# Editing a helical minibinder against a Bacillus peptide ABC transporter ATP-binding protein

Target sequence: MKQKVQYDYLFEDELSKNVINDLGGQFKLIFDDFDKNGYLTIYQNKKELEMFLGNHVTTTELANEFTSDYFSTNKNYKVTYKSKPSLFNYERPRTVTKVKKGLFLVKQNDLILEFKYVPEIDGFRISEITYLK

Starting binder, 81 residues: MRRIIRIIREIIRIIIENRDRKLSHEDRAELHDLNFFLYRLAVRAADEAKERGDYELAAFLLGLLAATSELVKEALRRSRQ

Predicted structure:
């Protein structure tokens, strides 16, 4: 009975608000860590950021796409961004739509985050980011 | 609470053990992982405390997260190439 609370995001047919906030909120945390020159300060290089995302937040495929789309590595191997995307704000309202078992869309303004259950990790990952405008 | 304190102790151990040298690739990855797990556990615990009206505990947990996260960030920044 005590362990049910610890596994509430493991149910593949239900996407909890904790999972939405934990994973969706990571993008804002990343973009809050820029110095005056526009460099991320806590990542050694783009690969380190990609590995973090793929290990905890997104699917491996999306981690690669996101870091390739929004970040570059300059000659000093520091991570900078090409453009700042619209970011999920977990403190604001959103609409959650179940497409099917293990697949959910979370919409906030012009941003859609797709959450996919990944059996290999027994949990959800963000598998797609779509911008409507 | 025990899991949160254990994670903080491990973060501090890694930082102290490496204060006079650059973090290895493995230690950097571990700090990113521990900071992520700390964030999830502390925010969830703070939310649960708020739901039962224990705002003092919620503020303490979020303050602990903020302080520890700054230690991790400082360590990662200092060890960049």

The site on this ATP-binding protein spanned a helical surface, including Asp22, Glu48, Phe52 and His56, and a loop running from Thr41 to Gln44. The binder's second helix lay across the helical surface and reached the loop, where its third helix also made contact.

All structures and binding effects described here were computed, and would need confirming by experiment.

## 1. Leu76Arg and Arg77Ala

Predicted affinity following Leu76Arg and Arg77Ala turned out far lower than for the starting design. On the third helix, Leu76 had rested against target Ile42, while Arg77 formed a salt bridge with target Asp33 and a hydrogen bond to Thr41. The candidate gave up both hydrophobic and polar contacts and had no reliable binding pose, so neither edit could be blamed alone.

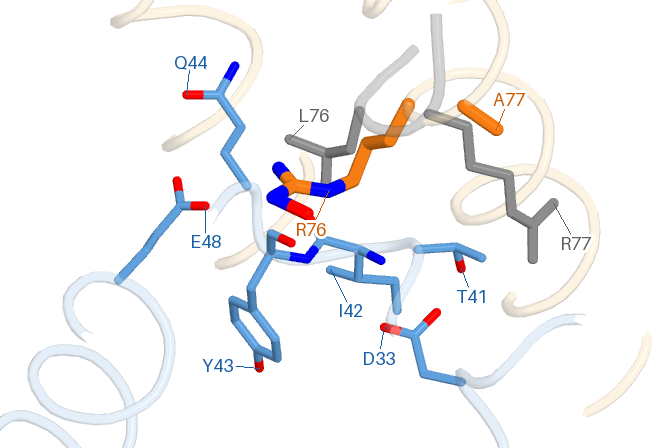
Leu76Arg and Arg77Ala near target Asp33, Thr41 and Ile42, with old side chains gray, new ones orange and target residues blue. Here and below, any dashes link polar atoms that lie close in one sampled model; the discussion ignores those that don't recur across predictions.

## 2. Phe36Ile

With Phe36Ile, the modelled interaction was strongly disfavoured. Phe36, midway along the second helix, had nestled among target Gln26, Phe52 and His56, and without it the binder could not be placed confidently. Isoleucine is hydrophobic too, but its short, branched shape probably could not replace a broad, flat ring.

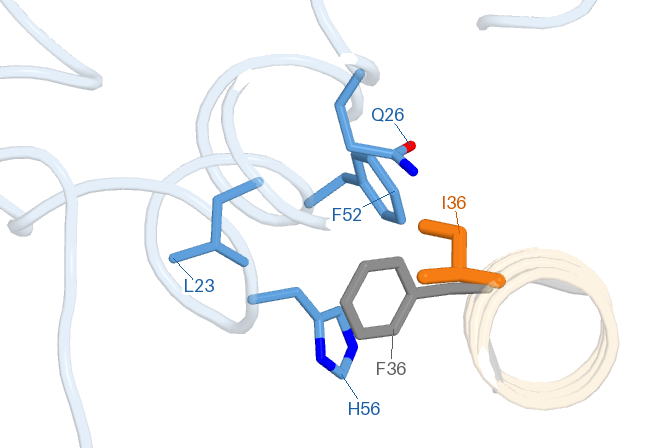
Phe36Ile, superimposed on the earlier pose, beside target Gln26, Phe52 and His56.

## 3. Arg40Phe and Arg44Met

Together, Arg40Phe and Arg44Met made the binder less sticky in the prediction. These arginines, a turn apart on the second helix, had both paired with target Asp22, and Arg44 also touched target Asn18. Neutral replacements cannot form those salt bridges, which may explain why the pose became uncertain.

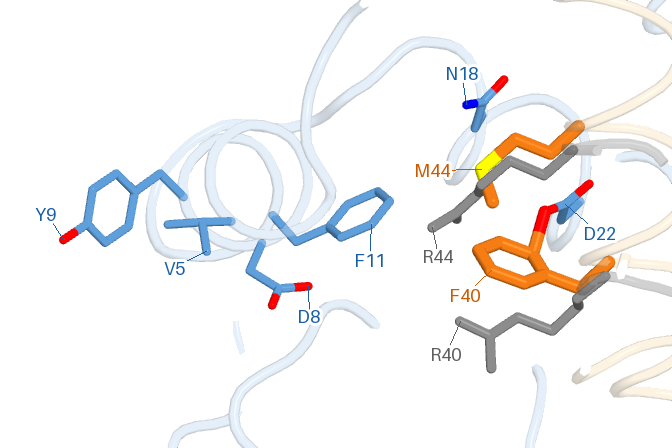
Arg40Phe and Arg44Met with target residues including Asn18 and Asp22.

## 4. Arg80Trp

With Arg80Trp, the current lead was roughly matched in predicted binding, and it stayed in place. Near the end of the third helix, Arg80 had hydrogen-bonded to the target's Leu40 backbone and leaned on Thr41, but it also sat near the positive target Lys78. Tryptophan made no lasting contact. Relief from repulsion may have offset the lost interactions.

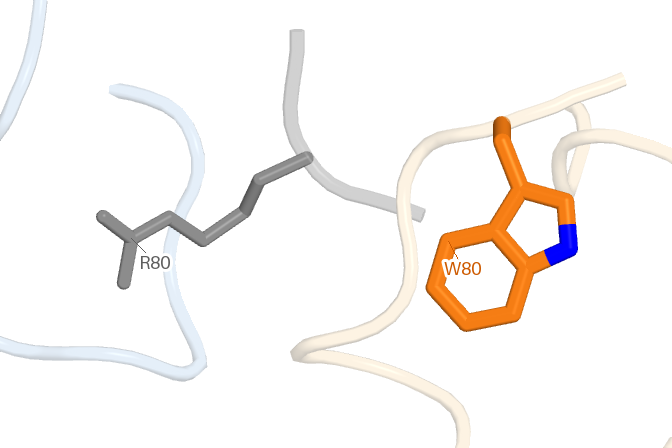
Arg80Trp, with the old binder superimposed on the new pose and no target residue near enough to draw.

## 5. Arg28Met

Computationally, the binder carrying Arg28Met bound far less favourably than the current lead. Early in the second helix, Arg28 had engaged three target residues, through a hydrogen bond to the Ile42 backbone, packing against Gln44 and a salt bridge with Glu48. Methionine keeps a flexible chain but lacks the charged, hydrogen-bonding tip, a likely reason that no convincing pose emerged.

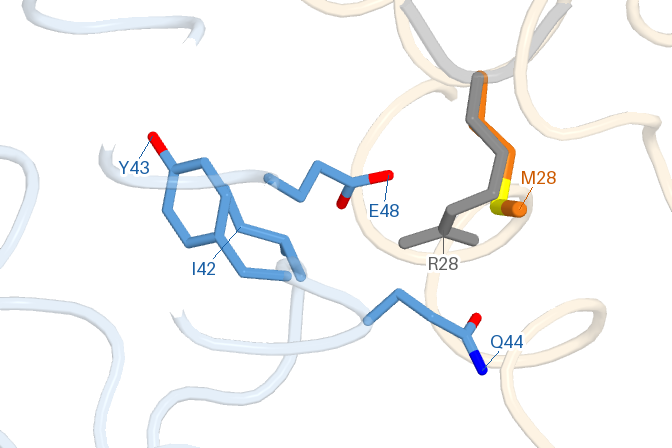
Arg28Met, superimposed on the earlier pose, beside target Ile42, Gln44 and Glu48.

## 6. Phe36Leu and Arg77Ile

Relative to the current lead, the candidate with Phe36Leu and Arg77Ile was predicted to bind far worse. It lacked both the ring facing target Phe52 and His56 and the charge facing target Asp33, and its placement was unreliable. This agreed with the earlier losses involving these positions, though the two effects could not be separated.

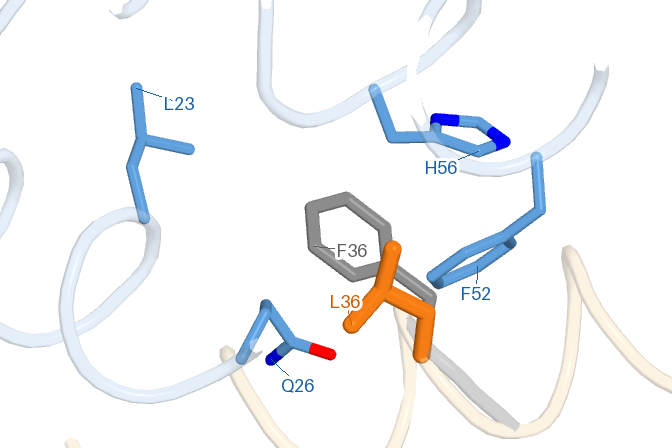
Phe36Leu, superimposed on the earlier pose, beside target Leu23, Gln26, Phe52 and His56.

## 7. Arg28Tyr

Computed affinity after Arg28Tyr was far lower, and the binder had no well-defined position. Tyrosine can donate a hydrogen bond, but cannot form a salt bridge with target Glu48. Taken with methionine, it suggested that this position needed arginine's charge and reach.

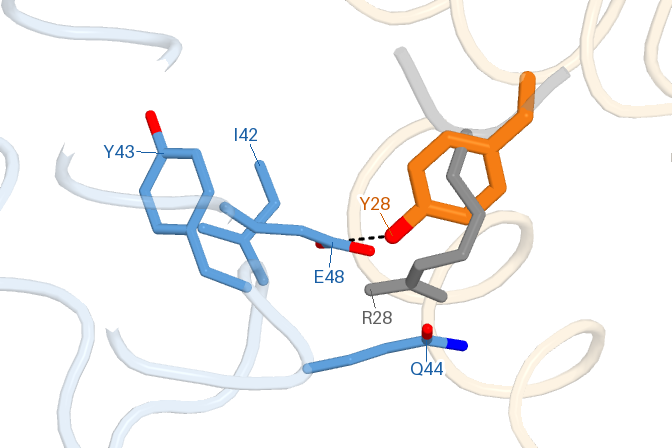
Arg28Tyr near target Ile42, Tyr43, Gln44 and Glu48.

## 8. Arg44Val

Under Arg44Val, the predicted interaction was heavily disfavoured. The side chain that had met target Asn18 and Asp22 was gone, and no dependable pose remained. The drop exceeded that of the double edit containing Arg44Met, so lost charge was probably only part of the cause. Valine's short reach and poor fit in helices may have added to it.

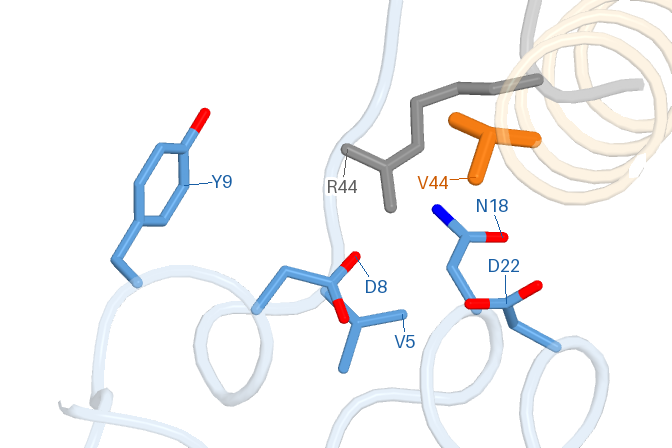
Arg44Val with target residues including Asn18 and Asp22.

## 9. Arg80Asn

Arg80Asn made the modelled binder stickier, and this candidate became the current lead. Asparagine exchanged arginine's hydrogen bond to the target's Leu40 backbone for one to the Thr41 backbone, and settled against Gln44. Elsewhere, binder Tyr39 gained contact with target Asp22. Tryptophan had also removed the charge near target Lys78 without benefit, so the gain plausibly came from shedding that charge while still gripping the loop.

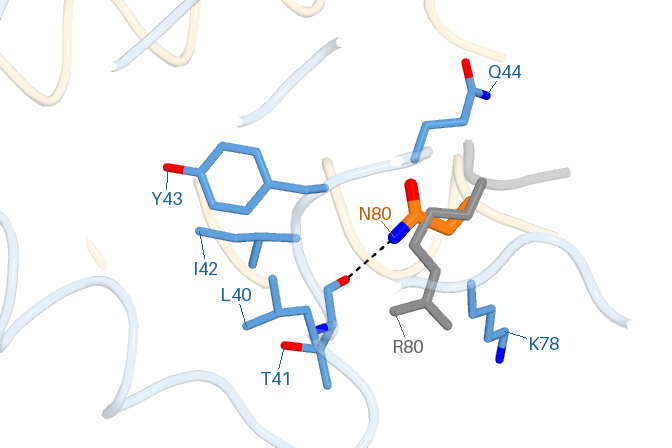
Arg80Asn near target Leu40, Thr41, Gln44 and Lys78.

## 10. Gly63Ala

With Gly63Ala, the current lead was about equalled in computed binding, and the edit was not kept. Neither residue at this third-helix position made a persistent target contact. Alanine generally stabilises helices relative to glycine, but no binding advantage was predicted here.

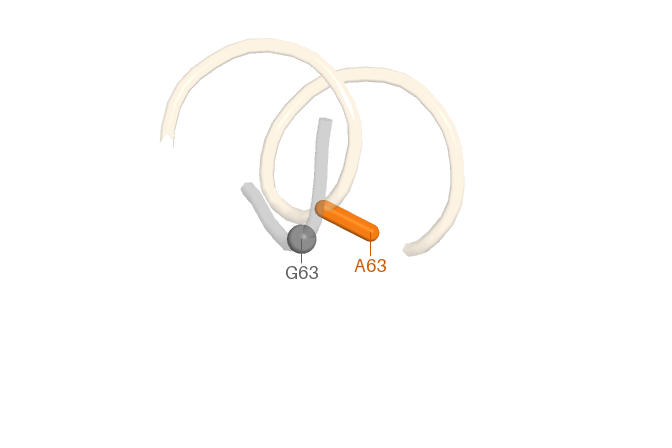
Gly63Ala, with no target residue near enough to draw.

## 11. His32Lys

The binder carrying His32Lys compared very unfavourably with the current lead in predicted binding. From the second helix, His32 had fitted against target Ile42, Tyr43, Glu48 and Phe52, hydrogen-bonding to both the Ile42 backbone and Glu48. Lysine yielded no trustworthy pose. Its charge might suit Glu48, but a flexible chain probably could not reproduce the ring's packing and paired hydrogen bonds.

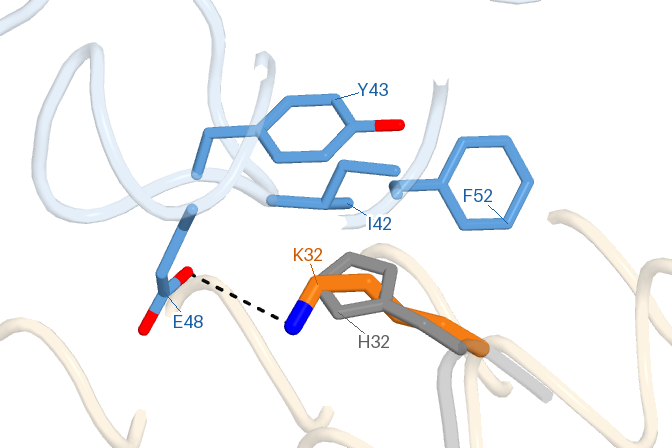
His32Lys among target Ile42, Tyr43, Glu48 and Phe52.

## 12. Tyr39His

Relative to the current lead, Tyr39His was expected to bind about the same, and was not carried forward. Tyr39, on the second helix, had lain against target Asp22 and Leu29, whereas the smaller histidine only grazed Leu29. Those contacts apparently contributed little.

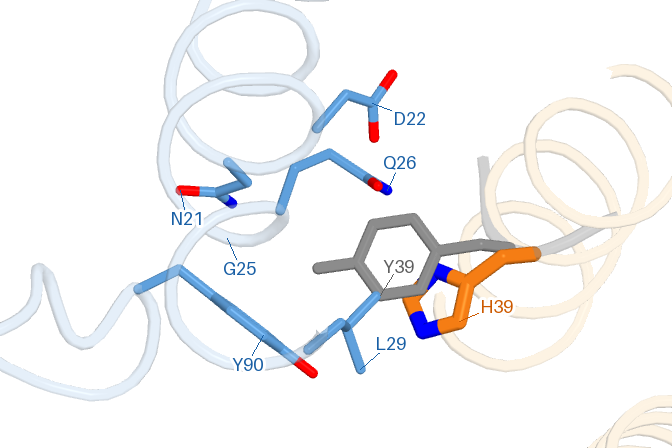
Tyr39His near target Asp22, Gln26 and Leu29.

## 13. His32Arg

Predicted affinity following His32Arg was far lower. Arginine kept the hydrogen bond to the target's Ile42 backbone, touched Tyr43 and Phe52, and formed a salt bridge with Glu48. Packing against Ile42 disappeared, as did binder Tyr39's contacts with target Asp22 and Leu29. Since Tyr39 had seemed dispensable, the contacts did not fully explain so large a loss. As with lysine, a long cation may have fitted poorly in a space suited to a compact ring.

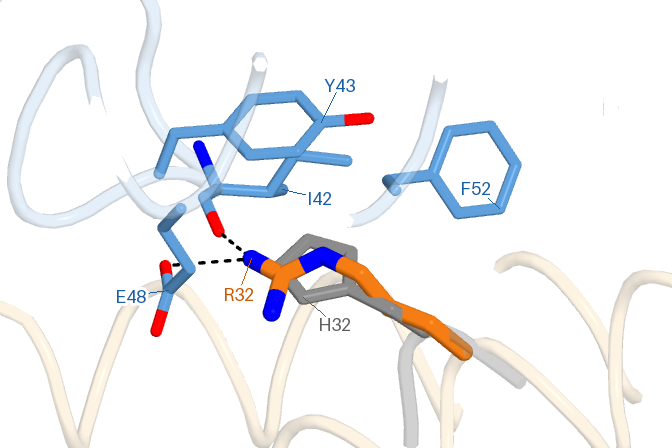
His32Arg among target Ile42, Tyr43, Glu48 and Phe52.

## 14. Arg40Phe

With Arg40Phe alone, the computed interaction was disfavoured. Phenylalanine still lay against target Asp22, but the salt bridge was gone. This suggested that charge pairing mattered at position 40, beyond simply covering the surface.

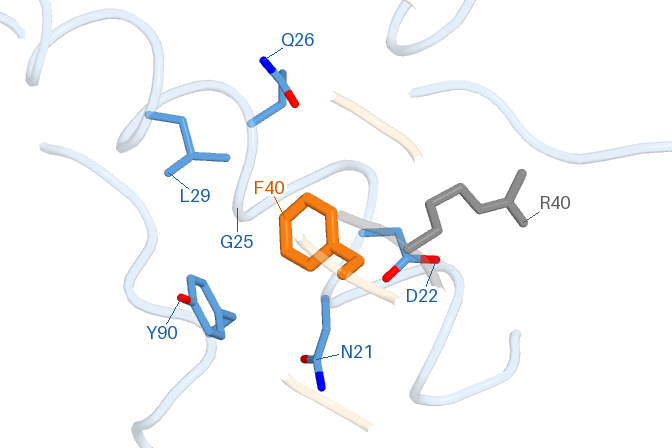
Arg40Phe near target Asn21, Asp22 and Gln26.

## 15. His25Glu and Asp33Ser

His25Glu and Asp33Ser, both on the second helix, rendered the binder stickier in the prediction, and both entered the current lead. His25 had made no stable contact, and Glu25 only brushed target Gln44. Binder Ser33 retained the hydrogen bond that aspartate had made to target His56. These small changes did not explain the gain, and neither edit was tried alone.

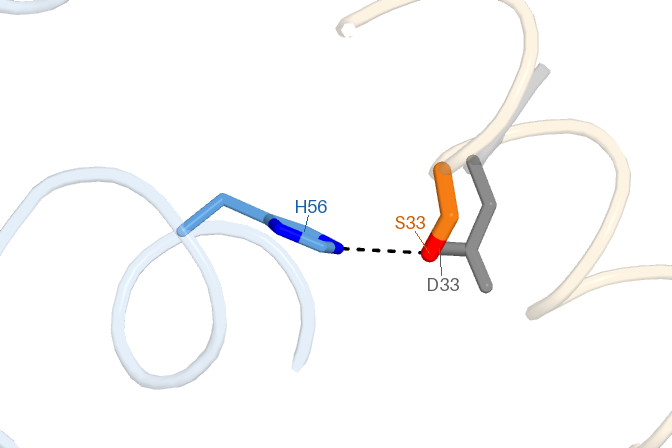
The binder's Asp33Ser edit beside target His56.

## 16. Val43Arg

With Val43Arg, the current lead was outperformed in predicted binding, and the edit was kept. Valine, on the second helix, had made no sustained contact, whereas arginine reached target Tyr90. Binder Glu51 also gained a salt bridge with target Lys17. Arginine often lies favourably against aromatic rings, and its length probably helped extend the interface.

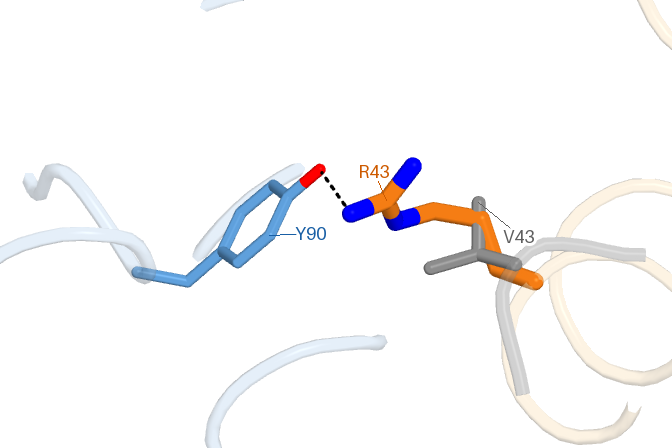
Val43Arg beside target Tyr90.

## The best design and what the target wants

The best design carried His25Glu, Asp33Ser, Val43Arg and Arg80Asn. It was predicted to bind far better than the start, with a confidently modelled interface.

Final sequence: MRRIIRIIREIIRIIIENRDRKLSEEDRAELHSLNFFLYRLARRAADEAKERGDYELAAFLLGLLAATSELVKEALRRSNQ

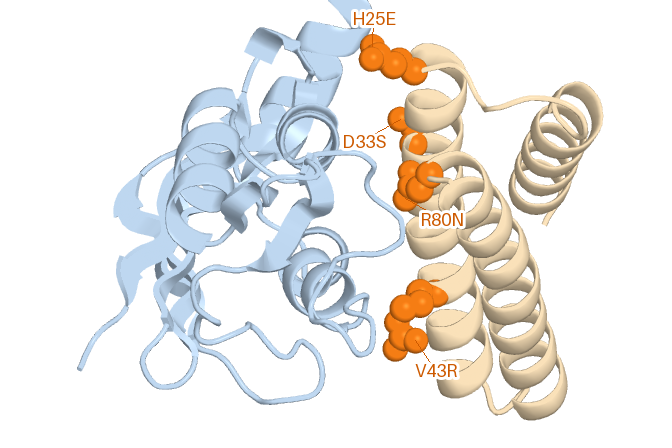
The final complex, with the target pale blue, the binder pale orange and side chains that differ from the start as orange spheres.

The predictions favoured two rings at the centre of the binder's interface: His32, linking the target's Ile42 backbone to Glu48, and Phe36, against target Phe52 and His56. Around them, they favoured binder arginines facing target carboxylates, with Arg28 at Glu48 and both Arg40 and Arg44 at Asp22. Arg77 at target Asp33 and Leu76 on target Ile42 also appeared worth keeping, although they were changed only in double edits.

At the edges, the predictions preferred a short, neutral hydrogen-bonding asparagine at binder position 80, a long arginine at 43, and Glu25 with Ser33 as a pair. Positions 39 and 63 each tolerated the one replacement tried. The edits to avoid, by these estimates, were those that neutralised the salt-bridging arginines, put an aliphatic side chain at 36, or replaced His32 with a long cation.